# Shaping a minibinder against a DUF6673 domain-containing protein

Target, a DUF6673 domain-containing protein or one domain of it: MNIFDKEFAFSSLNANDIERLEQAKAKLEKAEEAERQRAQQTPNMSYAEGIRGQCRIVEAFVDDVLGEGSAAALGLDGNDLGKALTVMTELTRAANQEKQKFDPSLLAPQLNREQRRKAKRRRHHG

Starting 90-residue minibinder: MEEEEIKEELKELERAYKRLEELLEELIEEEKDEEEKEYYKEILKQAKKGRKEARKALKSGKKGGGGKPAVFILVFEFLRFIRKILTKNL

Structure prediction before any mutation:
Amino acid sequence: MNIFDKEFAFSSLNANDIERLEQAKAKLEKAEEAERQRAQQTPNMSYAEGIRGQCRIVEAFVDDVLGEGSAAALGLDGNDLGKALTVMTELTRAANQEKQKFDPSLLAPQLNREQRRKAKRRRHHG
Amino acid sequence: MEEEEIKEELKELERAYKRLEELLEELIEEEKDEEEKEYYKEILKQAKKGRKEARKALKSGKKGGGGKPAVFILVFEFLRFIRKILTKNL
Repeated sequence: MNIFDKEFAFSSLNANDIERLEQAKAKLEKAEEAERQRAQQTPNMSYAEGIRGQCRIVEAFVDDVLGEGSAAALGLDGNDLGKALTVMTELTRAANQEKQKFDPSLLAPQLNREQRRKAKRRRHHG
Repeated sequence: MEEEEIKEELKELERAYKRLEELLEELIEEEKDEEEKEYYKEILKQAKKGRKEARKALKSGKKGGGGKPAVFILVFEFLRFIRKILTKNL
């Protein structure tokens, strides 16, 4: 998997990688909810504290999916939320592209309806 | 200072939402299943509203806490959209 010209070991045909992604998604959801509750219970939370909270959540997700240290390798430093969200989008694009590599039907030319129906009739008819 | 940081973050959020919309447009174009297309189209509609809210917050010109809550609401929504997209990558 390639993100910003850096190569990471992730494959949609690797069961451990898919399990890591599923576990990371579940942790991300719970971390988002916990952070929302923490912010509600901390009305005096500074803007910088809020930004760092979100960065931690995103960077943990990146490391969970791509491996320890991956967020830092992509330039995330716990302080730049805009960059963290951009990395999330690119990781999501790359994950979808891995899925597309192993579904050749999405790359094959489609027969028009007339040709497809004629092919089915010949196959069914002895 | 804080107000300037909030404005810069709202600009970066608008850019992040634009990139998310571009991803969703790619997914919609590639998807053959009409139900899956509608799933992504609904997320795209919500992402466009999020980007518009970021621009609206930037254009208000008023300083204070109004921009700060918008930043975090938009981030929670962004990450929710990411999780929804990743759910379909199984």

The site is largely helical. At one end, target Y47 meets binder helices 1 and 3. The middle includes target L85, M88 and T92, flanked by charged residues such as E32 and R93. At the other end, the binder's C-terminal tail lies near target K25 and F61.

All structures and binding effects described here are predicted by computation, not measured in a laboratory. Mutations always refer to the binder, and each variant is compared with the parent sequence, the best design up to that point.

## The helical faces and target Y47

What follows from combining L23->Q, V71->M, V75->M and L86->Q?

Result: Predicted binding is reduced, and the parent sequence stays. The binder sits differently. Position 23 loses target T89, T92 and R93, while Q86 trades target K25, F61 and T92 for a hydrogen bond to T89. Both methionines only graze target Y47. Lost nonpolar packing is a plausible cause.

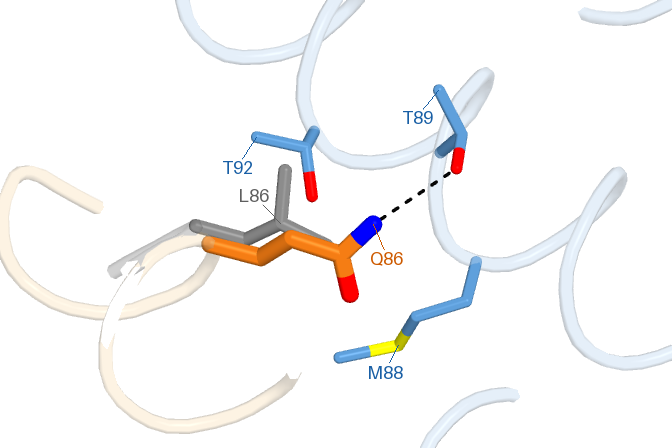
L86->Q near target M88, T89 and T92, with the old binder overlaid on the new pose (old side chain gray, new orange, target blue). Dashes in these pictures mark polar contacts in a single prediction; the description keeps to bonds found in a majority of the models.

How does the binder fare with L23->S, F72->S, F78->L and L90->K?

Result: This variant is predicted to destabilize the complex greatly. It cannot be placed reliably, so its contacts are unknown. In the parent sequence, F72 lies against target Y47, G50, I51 and Q54, a surface that serine is probably too small to cover.

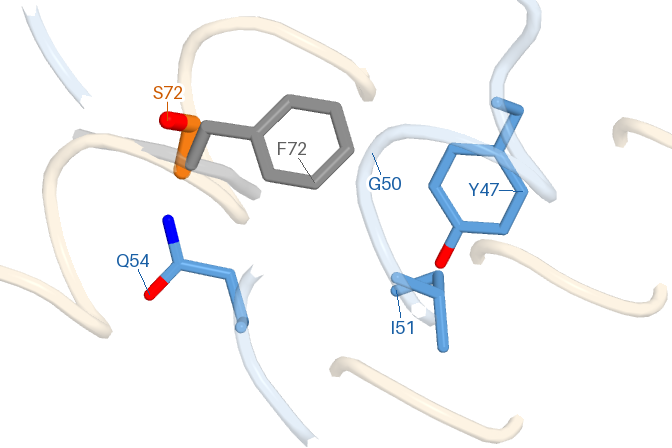
F72->S with target Y47, G50, I51 and Q54.

What do I6->D, E12->K, L23->Q and I82->A do together?

Result: They are expected to reduce affinity sharply. The binder shifts, with D6 hydrogen bonding to the backbone of target Y47 and Q23 to target E90, while A82 keeps little contact with target M88. Neither the new bonds nor the removal of a negative charge near target D80 appears to repay the lost hydrophobic contact.

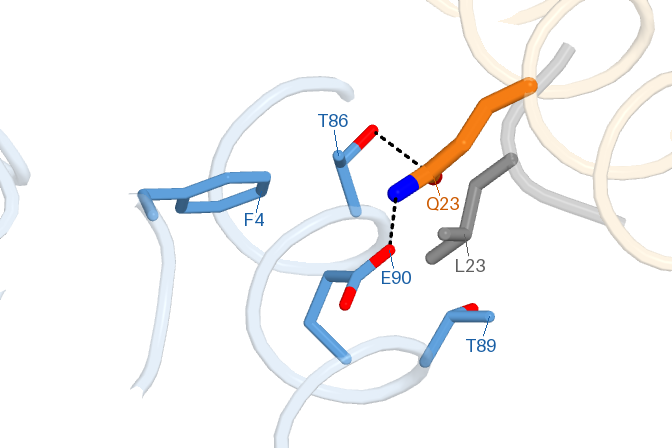
L23->Q near target T86, T89 and E90, with the old binder overlaid.

Which way does the prediction move with I6->F, E30->D and L90->K?

Result: Predicted binding is reduced. Binder F6 still rests on target Y47, but the pose shifts and binder E2 leaves that ring. K90 loses the leucine's contact with target E22, and D30 only brushes target R113. No single cause stands out.

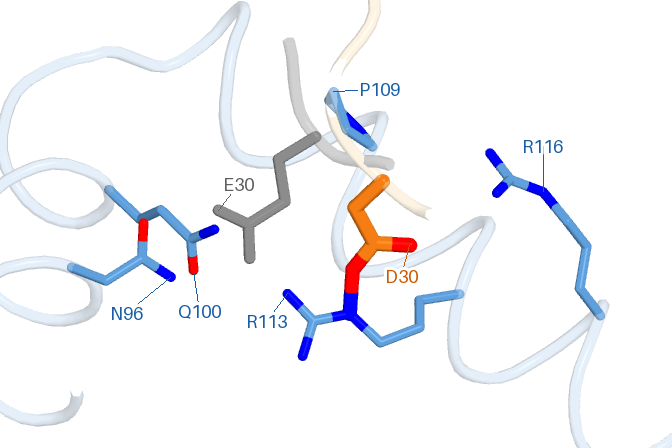
E30->D with target N96, Q100 and R113.

What is the effect of L20->M, F72->L, F78->V and L79->A?

Result: A large loss of affinity is expected. Three side chains on helix 3 shrink: L72 retains only target Y47, V78 loses target L85, and A79 gives up close contact with target E32, V58, L85 and M88. The binder moves, suggesting that this face needs bulk to stay seated.

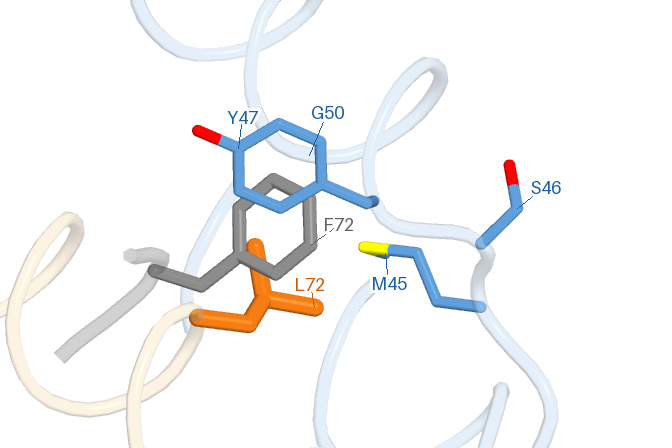
F72->L near target M45, Y47 and G50, with the old binder overlaid.

## The charged flanks and the surface between them

How does a variant with R80->A, R83->Q and L90->F compare?

Result: Predicted binding is essentially unchanged, and the parent sequence is kept. Position 83 loses its salt bridges to target E29 and E32, while F90 reaches target I18, L21 and A95. New nonpolar contact may offset the lost charge pairs.

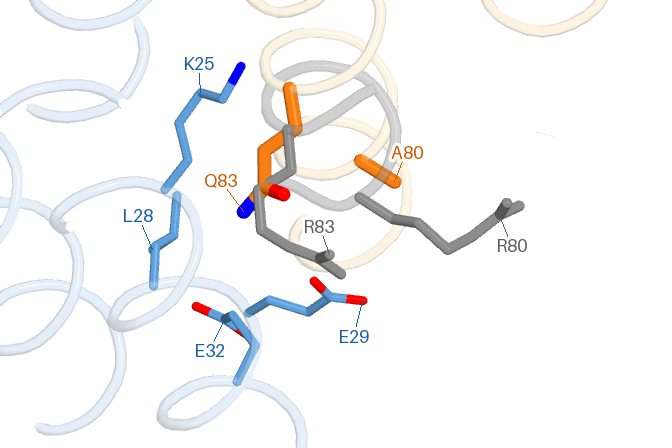
R83->Q and R80->A with target L28, E29 and E32.

What happens with V71->F, F72->K, V75->S and K88->Q?

Result: Predicted binding is greatly reduced. Binder F71 keeps target Y47, but K72 leaves the surface that the phenylalanine covered, and S75 retains target Q54 without L81 or L85. Polar side chains probably suit this largely hydrophobic stretch poorly.

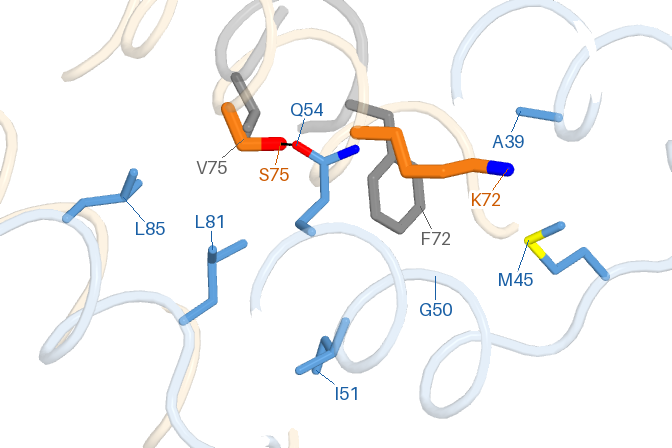
F72->K and V75->S with target I51, Q54, L81 and L85.

How do I6->L, L23->E and L90->P affect the complex?

Result: They are predicted to destabilize it strongly. Binder E23 forms a salt bridge with target R93 but approaches the like-charged target E90, and binder E26 loses its own bridge to R93. P90 has no lasting partner. The variant seems to sacrifice leucine packing merely to swap one salt bridge for another.

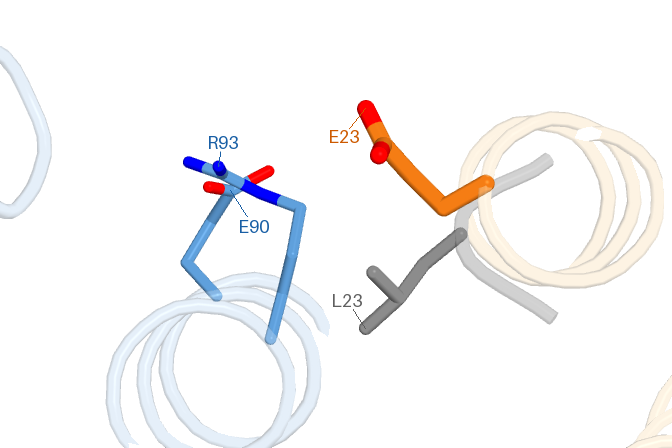
L23->E near target E90 and R93, with the old binder overlaid.

What comes of E12->S, E26->Y and F72->V?

Result: The combination is expected to reduce affinity. Y26 cannot maintain the salt bridge to target R93, and V72 loses all steady contact with the target. Any relief from removing the acid near target D80 appears insufficient.

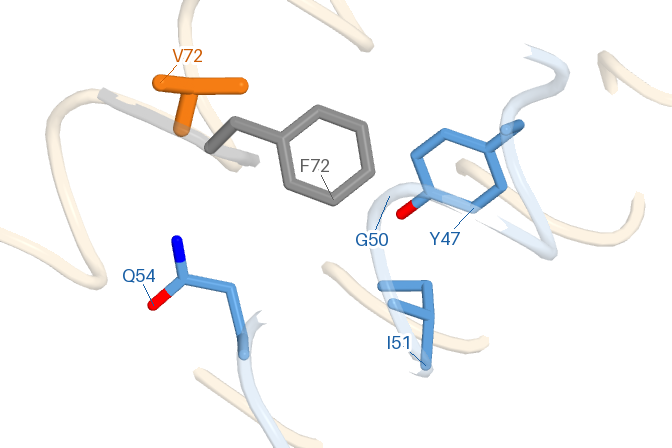
F72->V with target Y47, G50, I51 and Q54.

## The tail and its neighboring helices

Where do E9->T, E22->D, I82->K and L90->Y leave the design?

Result: Predicted binding falls steeply, although Y90 reaches target I18 and L21 and T9 hydrogen bonds to target Y47. K82 bonds to target T89 but brings a charge beside the nonpolar target M88, which may be costly. The contacts do not clearly explain so large a loss.

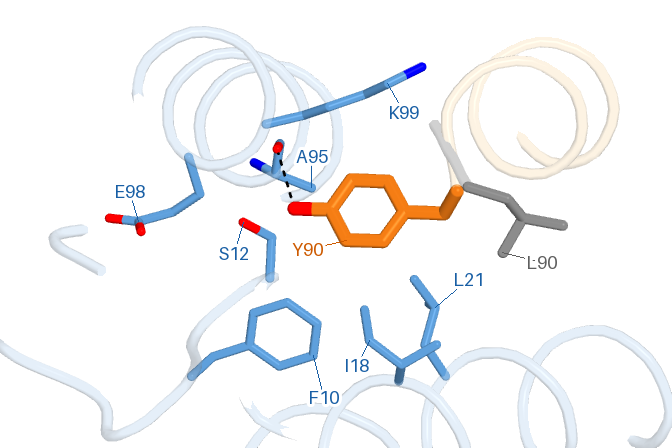
L90->Y with target I18, L21 and A95.

What do G65->K, F76->D and T87->L do to the complex?

Result: They are predicted to stabilize it, and this variant becomes the parent sequence. Whereas T87 only grazes target K25, L87 nestles among target F10, S12, L21, A95, N96 and K99, with a backbone hydrogen bond to N96. D76 forms a salt bridge with target R36, though it lies near the acidic target E32, and K65 has no steady partner. Burying the leucine is a likely contributor, but its effect is not isolated.

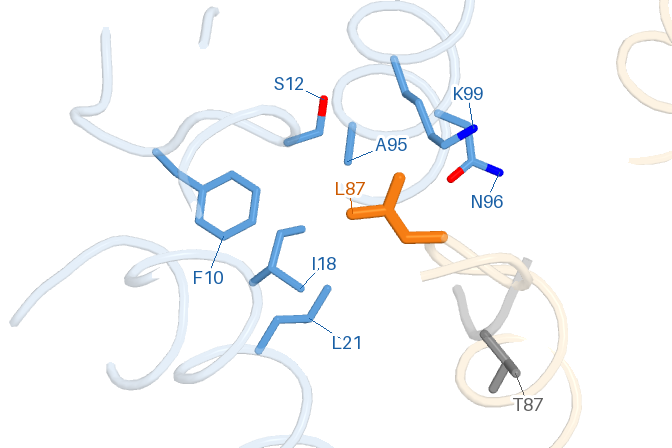
T87->L near target F10, L21, A95 and N96, with the old binder overlaid.

How does this parent sequence respond to I6->L, L23->I, D33->P and L86->Y?

Result: Affinity is expected to drop sharply, and no dependable bound arrangement emerges. Tyrosine may crowd the space that binder L86 occupies among target L21, K25, F61, L91 and T92. Proline also removes the charge that pairs binder D33 with target R117.

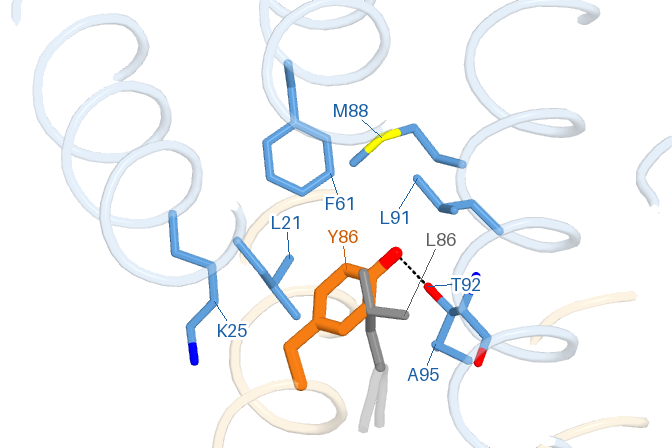
L86->Y with target L21, F61, L91 and T92.

What follows from E5->F, F78->E, L86->F and L87->F?

Result: The variant is predicted to destabilize the complex greatly. As the binder shifts, F86 stays in its hydrophobic hollow, but F87 leaves the pocket by target F10 for target K25 and F61. E78 loses target L85. The adjacent rings may fit poorly, and glutamate is an unlikely partner for leucine.

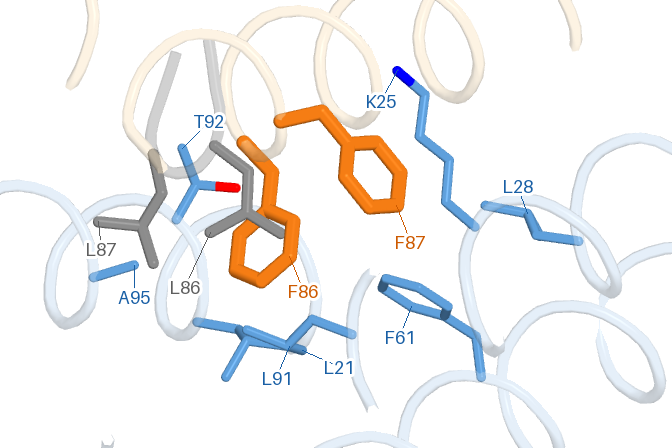
L86->F and L87->F with target L21, K25, F61 and A95.

How do E12->Y, E26->Q, D76->Y and L79->Y fare?

Result: Predicted binding is much reduced. Q26 and Y76 give up the salt bridges to target R93 and R36, respectively, and position 79 moves from target E32 and V58 to L81 and L85. Binder E2, E5 and I6 all lose target Y47, so the added bulk may disturb the seating of both helices.

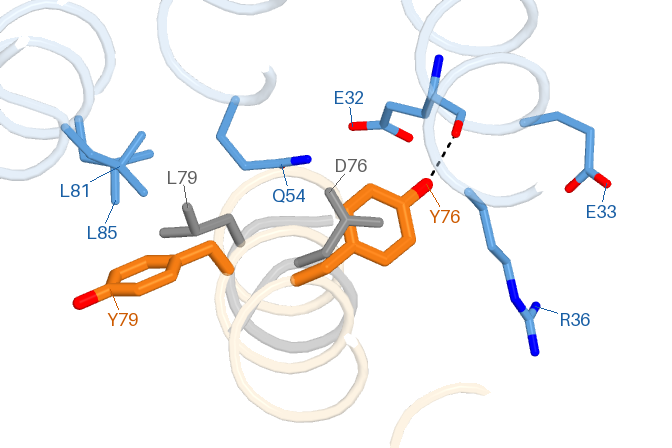
L79->Y and D76->Y near target E32, R36, L81 and L85, with the old binder overlaid.

What is the outcome of E35->D, E36->D and I85->Q?

Result: These mutations are expected to reduce affinity greatly. The shorter D35 loses the salt bridge to target R117. Q85 still meets target T92 but lacks the backbone hydrogen bond to target N96, and binder R83 loses its backbone bond to target K25. The end of helix 3 may be less securely held.

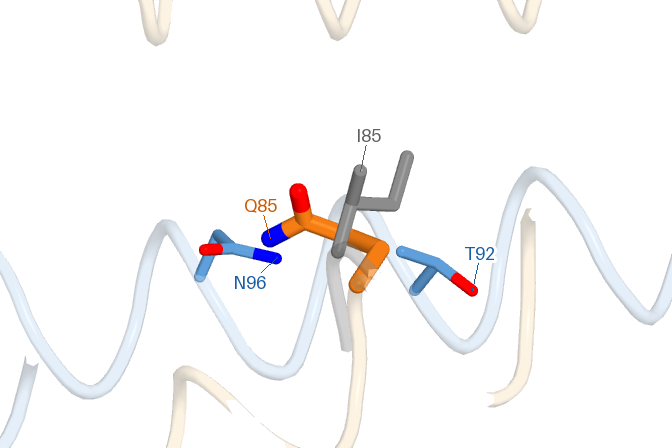
I85->Q with target T92 and N96.

What happens when E35->K, L86->V and L87->N are combined?

Result: Predicted binding is strongly reduced. V86 keeps only target K25 and F61, N87 vacates the pocket lined by target F10, L21 and A95, and K35 no longer pairs with target R117. A smaller, more polar tail probably leaves hydrophobic surface uncovered.

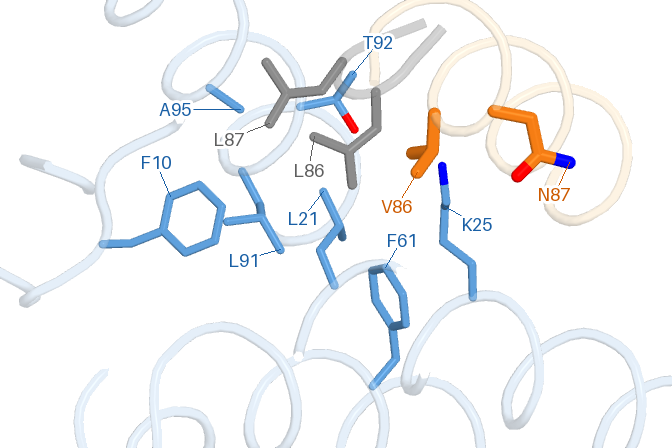
L86->V and L87->N with target F10, L21, K25 and F61.

How does a variant with E5->D, E9->G, E25->K and L86->I compare?

Result: The mutations are expected to enhance affinity, and all are carried into the parent sequence. I86 keeps target L21, K25 and T92, exchanging F61 and L91 for A95. D5 stays against target Y47, G9 sheds most of the glutamate's contacts, and binder K25 has no steady partner. Binder E30 gains a hydrogen bond to target Q100. Removing E9, which approaches target D80 in several variants, may ease repulsion, but the contacts leave the cause open.

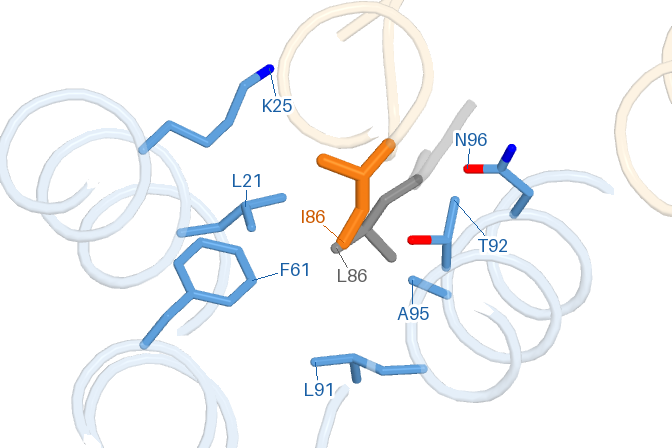
L86->I with target L21, K25, T92 and A95.

## Helix 1 along target D80 to Q100

What do E12->K, L27->G, F78->R and I82->W do together?

Result: They are predicted to destabilize the complex severely, and the binder's placement is uncertain. K12 could in principle complement target D80, but the other mutations replace side chains resting on target N96, L85 and M88. Glycine may weaken helix 1, while arginine and tryptophan may bring unsuitable charge and bulk.

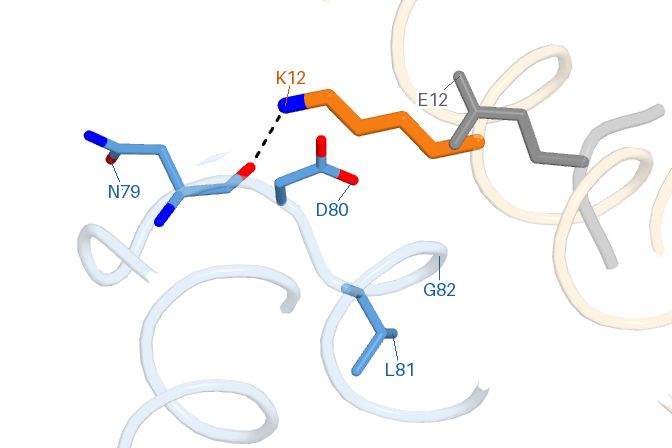
E12->K with target N79, D80, L81 and G82.

What is the effect of L27->M, E30->D and K88->P?

Result: Predicted binding is about the same, and the parent sequence stays. M27 only skims target N96, D30 loses the hydrogen bond to target Q100, and P88 makes glancing contacts. These edge positions seem fairly tolerant.

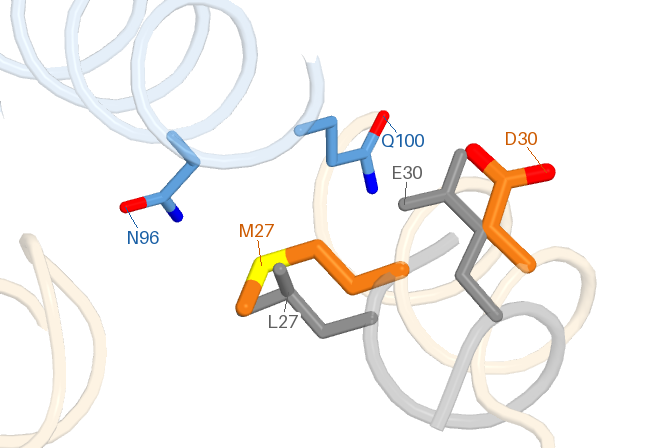
E30->D and L27->M with target N96 and Q100.

## The whole interface

The best design, with improved predicted binding over the start, carries E5->D, E9->G, E25->K, G65->K, F76->D, L86->I and T87->L.

Final sequence: MEEEDIKEGLKELERAYKRLEELLKELIEEEKDEEEKEYYKEILKQAKKGRKEARKALKSGKKGKGGKPAVFILVDEFLRFIRKIILKNL

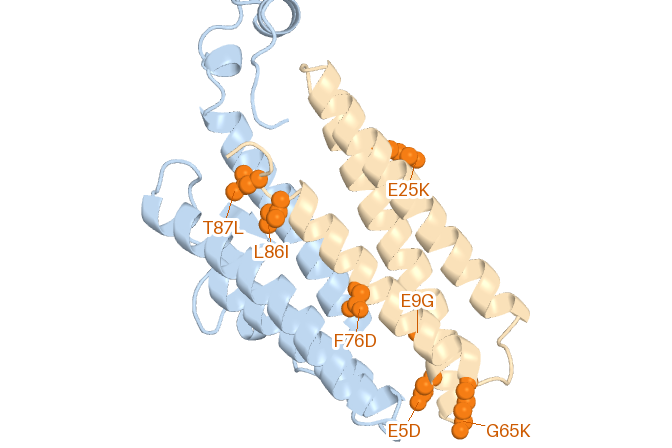
The final complex, with the target pale blue, the binder pale orange and side chains that differ from the start as orange spheres.

Because every variant combines mutations, preferences at single positions are inferences. The predictions favor a hydrophobic face on the binder helices: F72 against target Y47 and I51, V75, F78, L79 and I82 across target L81, L85, V58 and M88, and L23 by target T89 and T92. Toward the tail they favor aliphatic side chains, with I85 on target T92, I86 beside target L21, and L87 in the pocket by target F10 and A95.

Along the flanks, the favored design pairs binder E26 with target R93, D76 with target R36, and R83 with target E29 and E32, although R83 can be replaced in one combination at no clear predicted cost. The predictions disfavor variants that shrink F72, put polar or charged groups on the hydrophobic face, or place aromatic rings at binder positions 79, 86 and 87, even when new hydrogen bonds form.